User: The target is a DUF86 domain-containing protein from the Parcubacteria group.

Target sequence: MIFHSMDPELKRKIQRLQGYFNDLSPYLDMDTDALLGNKEKLASMERFFQLMADEAFDTNSAIAYELGNEIPESNRSTFIVLSDLGVLERNFAEKIAGSAGVRNAIIHDYEKLQKKKLIEDIKKFVELYKEYIKILINRFVQEK

Starting minibinder: SELRRILEGMTAEQIKEAFAAYAAERYPDDDPDVGLDAADWVGDMTKDDLIELFTSGVLDEELDIAALRRVQ

The two are predicted to dock like this:
């Protein structure tokens, strides 16, 4: 499938992904202990990560449908389907798919006593999301 | 408490299994893999950390006990 920058909805989704990643950047440089001591900033970090992850699942689903007429069954599987279609490498897709667990911990409030783990997991997955967004931009947004 | 006593009698793997069941029962309309994702997220936690998670009052206690009984 060819996205000659003529698919404005997919481009818009990828731009939103980048926006949420940029919104996270101030919090990634903070020490974990500093975030633990600042409820407002921690809540912002959690919210922007959740928004980024949900947008990624939606973007992956849109790509999966356009390229393979596939509808992934779960948030995790949206990344796996992209690897089946050759958009992501398999090992990378398997690693980044774990972000669905972090998103669920945020949404369902499992994390209240494990905030340190949550912060460290978010920092780890944001590094994967940086590469993921770059891959999507190169494949679906940039004209060559 | 009775919840802590039950948890202390379980292995870490049994507690993780119960947490997966808890997530699947509590959030059935969210995502089909919510239970798998819950177990994966806590997969590196120690038994003591898992007991703290269940006993902190964060989770719905009635569903916690029901999930635990299904594993045992």

Expert: All structures and effects on binding here are a model's predictions, not measurements.

User: Is the Y27V, P32A variant predicted to strengthen or weaken binding?

Expert: Predicted to weaken it. In the binder's loop, Tyr27 lies against target His108 and Tyr110 and hydrogen-bonds to the His108 backbone, while Pro32 touches target Glu73 and Ser74. The variant cannot be placed reliably, but valine probably lacks the ring's reach.

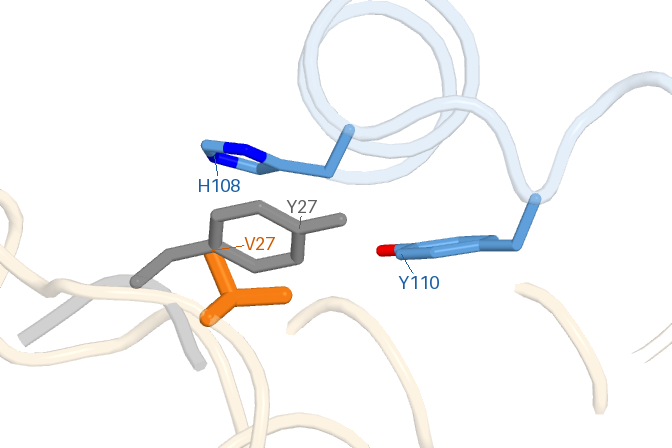
Y27V beside target His108 and Tyr110, with the old side chain gray, the new orange and target residues blue. The close-ups each come from a single predicted structure, whose polar contacts are dashed; the text follows the consensus of the predictions, so the two can differ.

User: With D33Y and W41Y, would predicted binding suffer?

Expert: Yes, severely. Binder Asp33 hydrogen-bonds to target Ser74. Trp41, in the binder's third helix, nestles among target Gly101, Val102, Ala105, Tyr110, Gln114 and Lys117 and hydrogen-bonds to Asp121. The new pose is uncertain, though tyrosine may underfill that site.

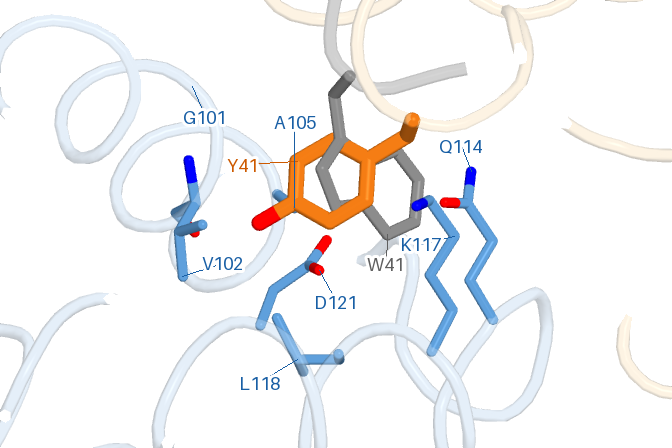
W41Y among target Gly101, Val102, Ala105 and Lys117.

User: Tell me what P32E and D44E do to affinity.

Expert: They sharply lower predicted affinity, leaving no dependable pose. Glu32 may be repelled by target Glu73, and lengthening the binder's loop residue Asp44 may disturb its salt bridge with target Lys117.

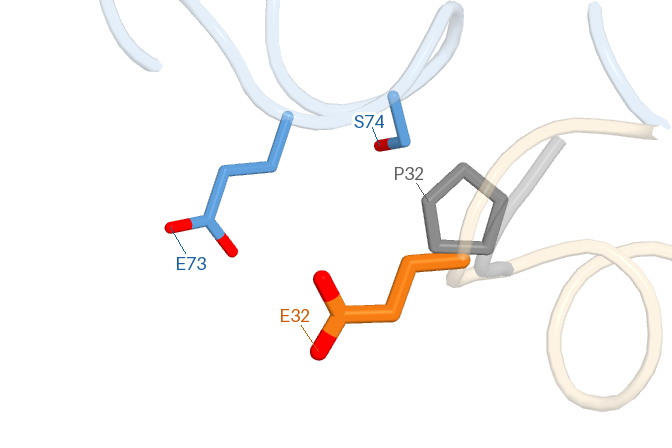
P32E near target Glu73 and Ser74.

User: Characterise the effect of D33N and M45F on binding.

Expert: Very unfavourable in the prediction, with the new contacts unclear. Asparagine removes the charge from the binder's hydrogen bond to target Ser74. Rigid phenylalanine may fit against target Gln114 and Lys117 less well than flexible Met45.

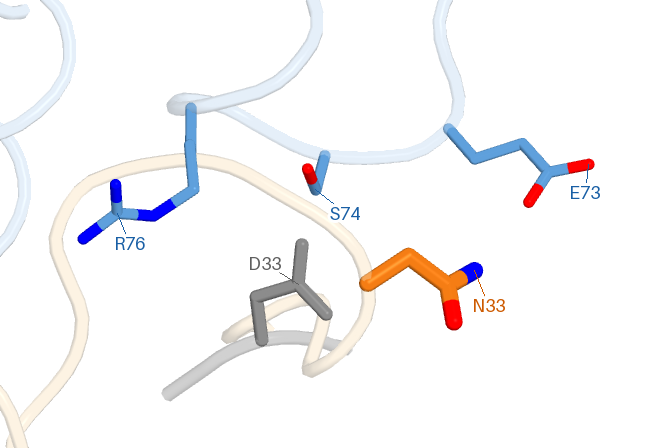
D33N, overlaid on the baseline pose, near target Glu73, Ser74 and Arg76.

User: Does the D37E, L53F variant gain or lose affinity against the baseline?

Expert: It loses predicted affinity. Asp37, in the binder's third helix, forms a salt bridge with target Arg76 and a hydrogen bond with Asn104. Glu37 keeps the latter but bonds to Arg76's backbone instead, and binder Asp40 also loses its Arg76 bridge, suggesting that side-chain length matters. Binder residue 53 shifts from target Tyr110 to Gln114.

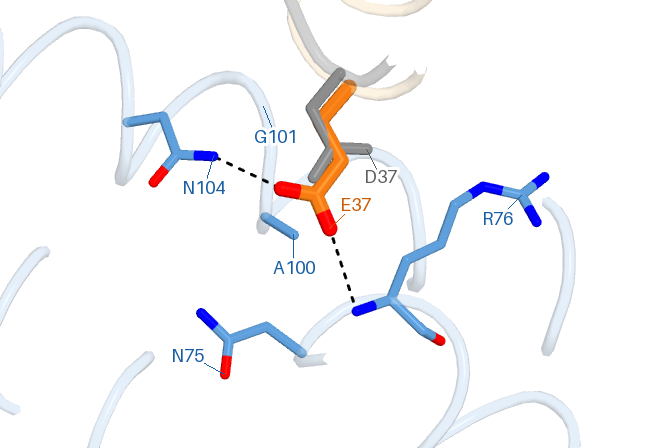
D37E beside target Arg76, Ala100 and Asn104.

User: Should Y27T with V58W strengthen or weaken binding?

Expert: The model expects weaker binding and offers no clear pose. Threonine removes the binder's ring from target His108 and Tyr110, while tryptophan may crowd the spot where loop residue Val58 meets target Lys112.

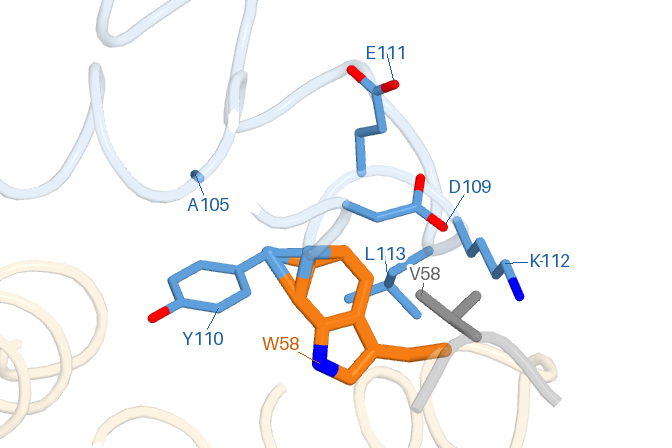
V58W near target Tyr110, Lys112 and Leu113.

User: If P32K and A38L were made, would binding suffer?

Expert: No, it is predicted to hold steady. Binder Lys32 keeps contact with target Glu73 but not Ser74. Ala38 only grazes target Tyr110, whereas Leu38 packs against it, Asn104 and Ala105. Losses elsewhere, including binder Trp41's contact with target Glu111, may offset this. The starting design remains the baseline.

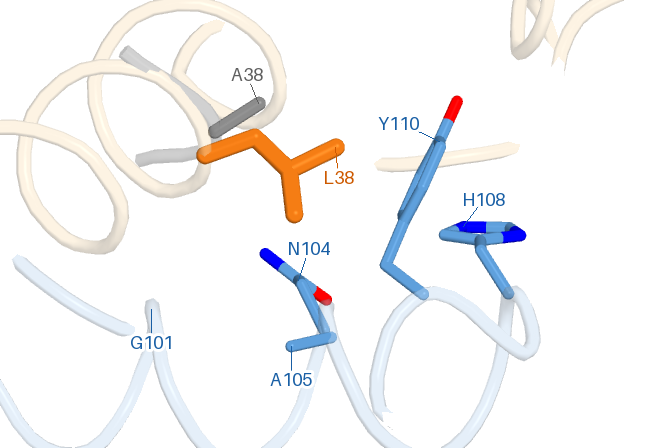
A38L beside target Asn104, Ala105 and Tyr110.

User: What do P32F and D40N do to affinity?

Expert: They lower it greatly in the model, and the pose becomes doubtful. Neutral Asn40 cannot keep the binder's salt bridge to target Arg76, and phenylalanine may suit the polar target Glu73 and Ser74 poorly.

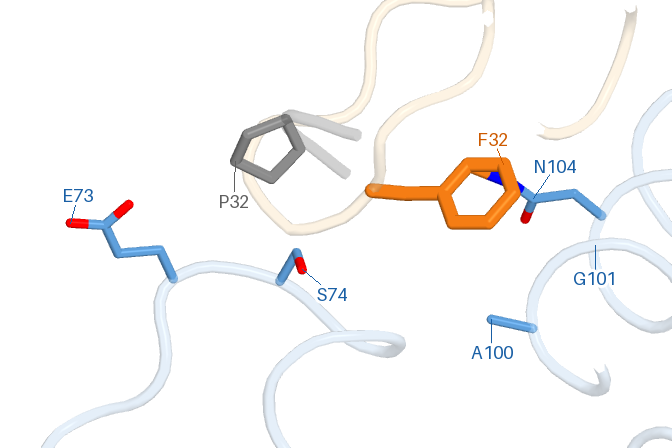
P32F near target Glu73 and Ser74.

User: How would you characterise A23S with D30F?

Expert: Strongly unfavourable for predicted binding, with no trustworthy pose. Phenylalanine cannot reproduce the hydrogen bond from binder Asp30 to target His108. Ala23, in the binder's second helix, only brushes target Tyr110, so serine's role is unclear.

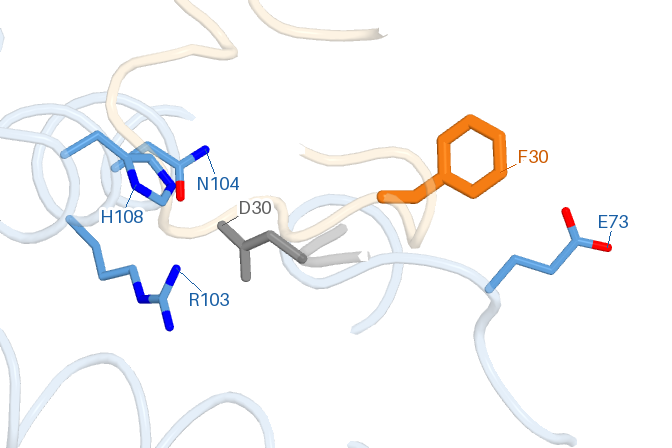
D30F, overlaid on the baseline pose, near target Arg103 and His108.

User: Explain whether the Y27T, D37K variant gains or loses affinity.

Expert: It loses much of its predicted affinity. Its placement is unresolved, but the binder again lacks the ring at 27, and positive Lys37 would presumably repel target Arg76, which aspartate attracts.

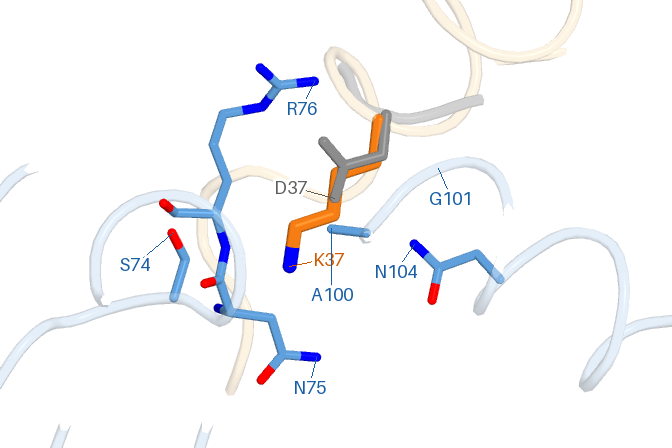
D37K, overlaid on the baseline pose, near target Arg76 and Asn104.

User: Are Y27W and D64S predicted to strengthen or weaken binding?

Expert: Predicted to strengthen it greatly, making this the new baseline. Binder Trp27 still packs against target His108 and Tyr110, and hydrogen-bonds to His108 itself where tyrosine used its backbone. The broader ring plausibly covers this aromatic pair better. Binder residue 64 has no stable target contact before or after, but could contribute indirectly.

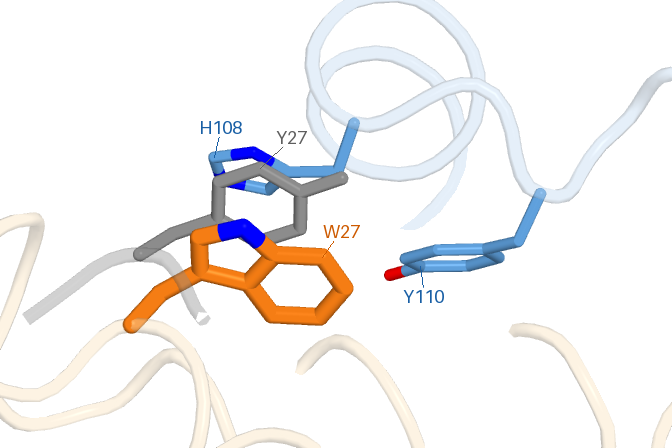
Y27W beside target His108 and Tyr110.

User: Would binding suffer with A24R and D30E?

Expert: No, predicted binding improves, and both substitutions carry forward. Binder Glu30 retains aspartate's hydrogen bond to target His108, now packs against it, and adds a salt bridge to Arg103, probably through its extra reach. Neither Ala24 nor Arg24 consistently touches the target.

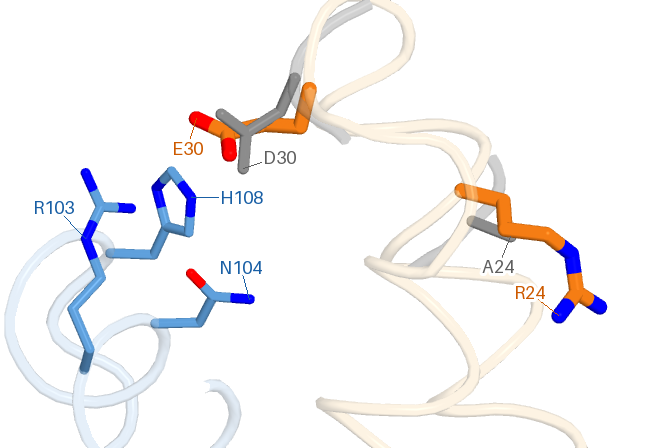
D30E and A24R, with target Arg103, Asn104 and His108.

User: Tell me what E30L and D37S do to affinity.

Expert: They lower predicted affinity steeply, and no convincing pose emerges. The binder gives up the charges that pair with target Arg103 and Arg76, a likely explanation.

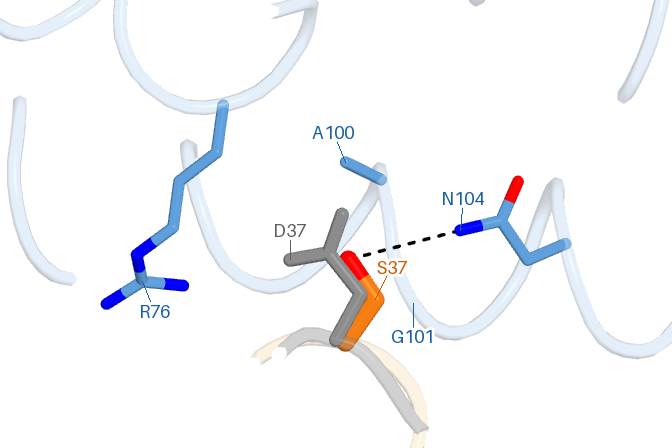
D37S near target Arg76, Ala100 and Asn104.

User: Characterise the effect of V42A and E52Q.

Expert: Favourable: predicted binding improves, and both join the baseline. Binder residue 42 has no lasting target contact either way, and Gln52, in the fourth helix, rests on target Leu113 as glutamate does. The contacts do not explain the gain.

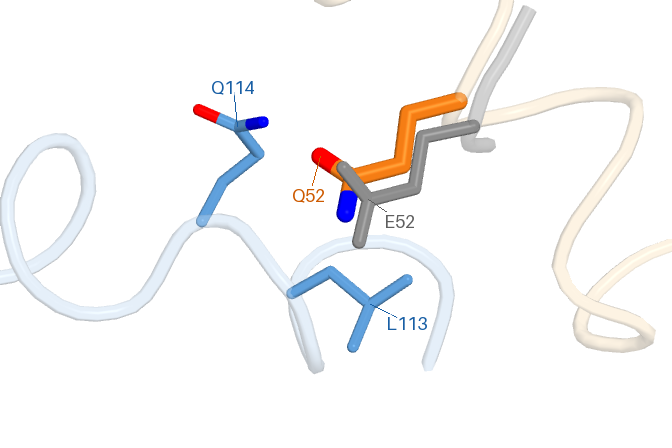
E52Q near target Leu113 and Gln114.

User: Does the V34S, D37M variant gain or lose affinity?

Expert: It loses heavily in the prediction. Binder Met37 lies against target Asn75, Arg76, Ala100 and Asn104, but without aspartate's salt bridge or hydrogen bond, suggesting packing alone is insufficient. Binder Ser34, like valine, only skims target Asn104.

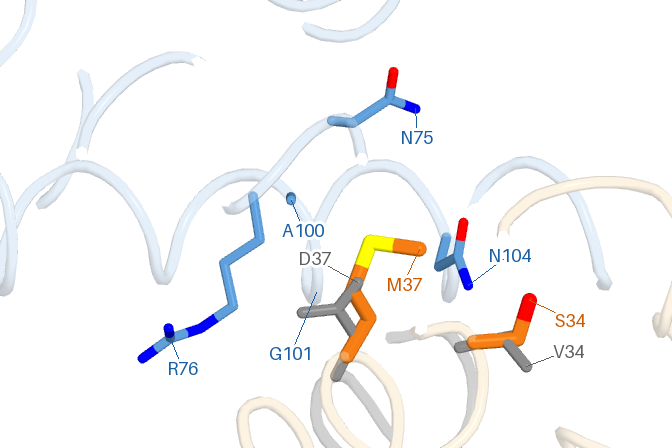
D37M and V34S, with target Arg76, Ala100 and Asn104.

User: Should P32T with D37E strengthen or weaken binding?

Expert: It is predicted to weaken it greatly. Binder Thr32 adds a hydrogen bond to target Glu73's backbone, which proline only grazes. However, Glu37 again trades the salt bridge with target Arg76 for a backbone bond, and binder Leu36 loses contact with that arginine.

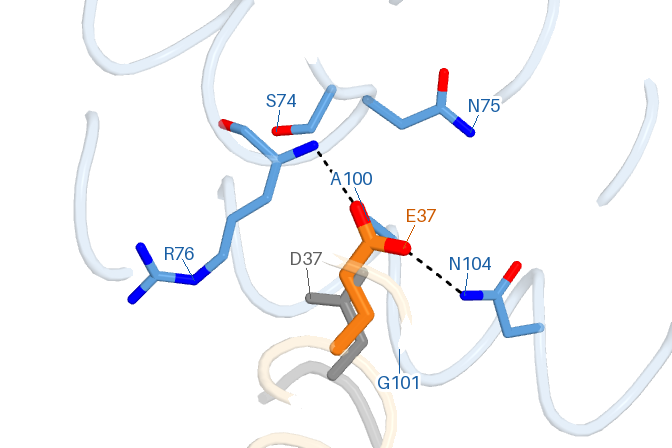
D37E near target Arg76, Ala100 and Asn104.

User: Which design is best overall, and what does this target want?

Expert: The design combining A24R, Y27W, D30E, V42A, E52Q and D64S has a confidently modelled interface and far better predicted binding than the start.

Final sequence: SELRRILEGMTAEQIKEAFAAYARERWPDEDPDVGLDAADWAGDMTKDDLIQLFTSGVLDEELSIAALRRVQ

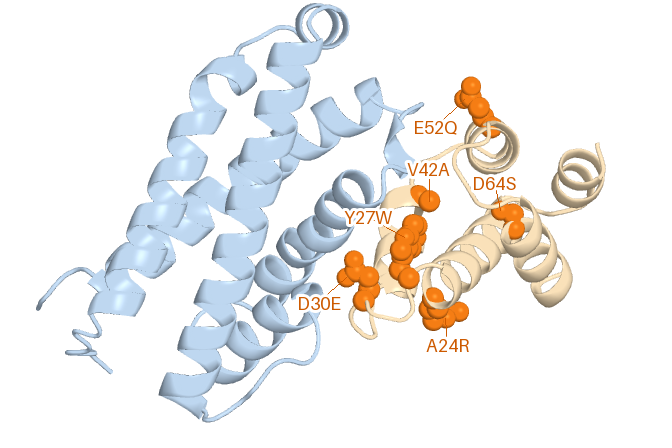
The final complex, with the target pale blue, the binder pale orange and substituted side chains as orange spheres.

The predictions favor a large aromatic at binder position 27, preferably tryptophan, against target His108 and Tyr110, and glutamate at 30 to reach target Arg103. Binder Trp41 sits in the patch around target Val102, Ala105 and Lys117, with Met45 alongside. Binder aspartates supply polar anchors: 37 and 40 for target Arg76, 44 for Lys117, and 33 for Ser74.

They disfavor small side chains at binder position 27, hydrophobic ones at 30, and every replacement tried for Asp37, even glutamate. Because the substitutions all come in pairs, these individual preferences remain inferences.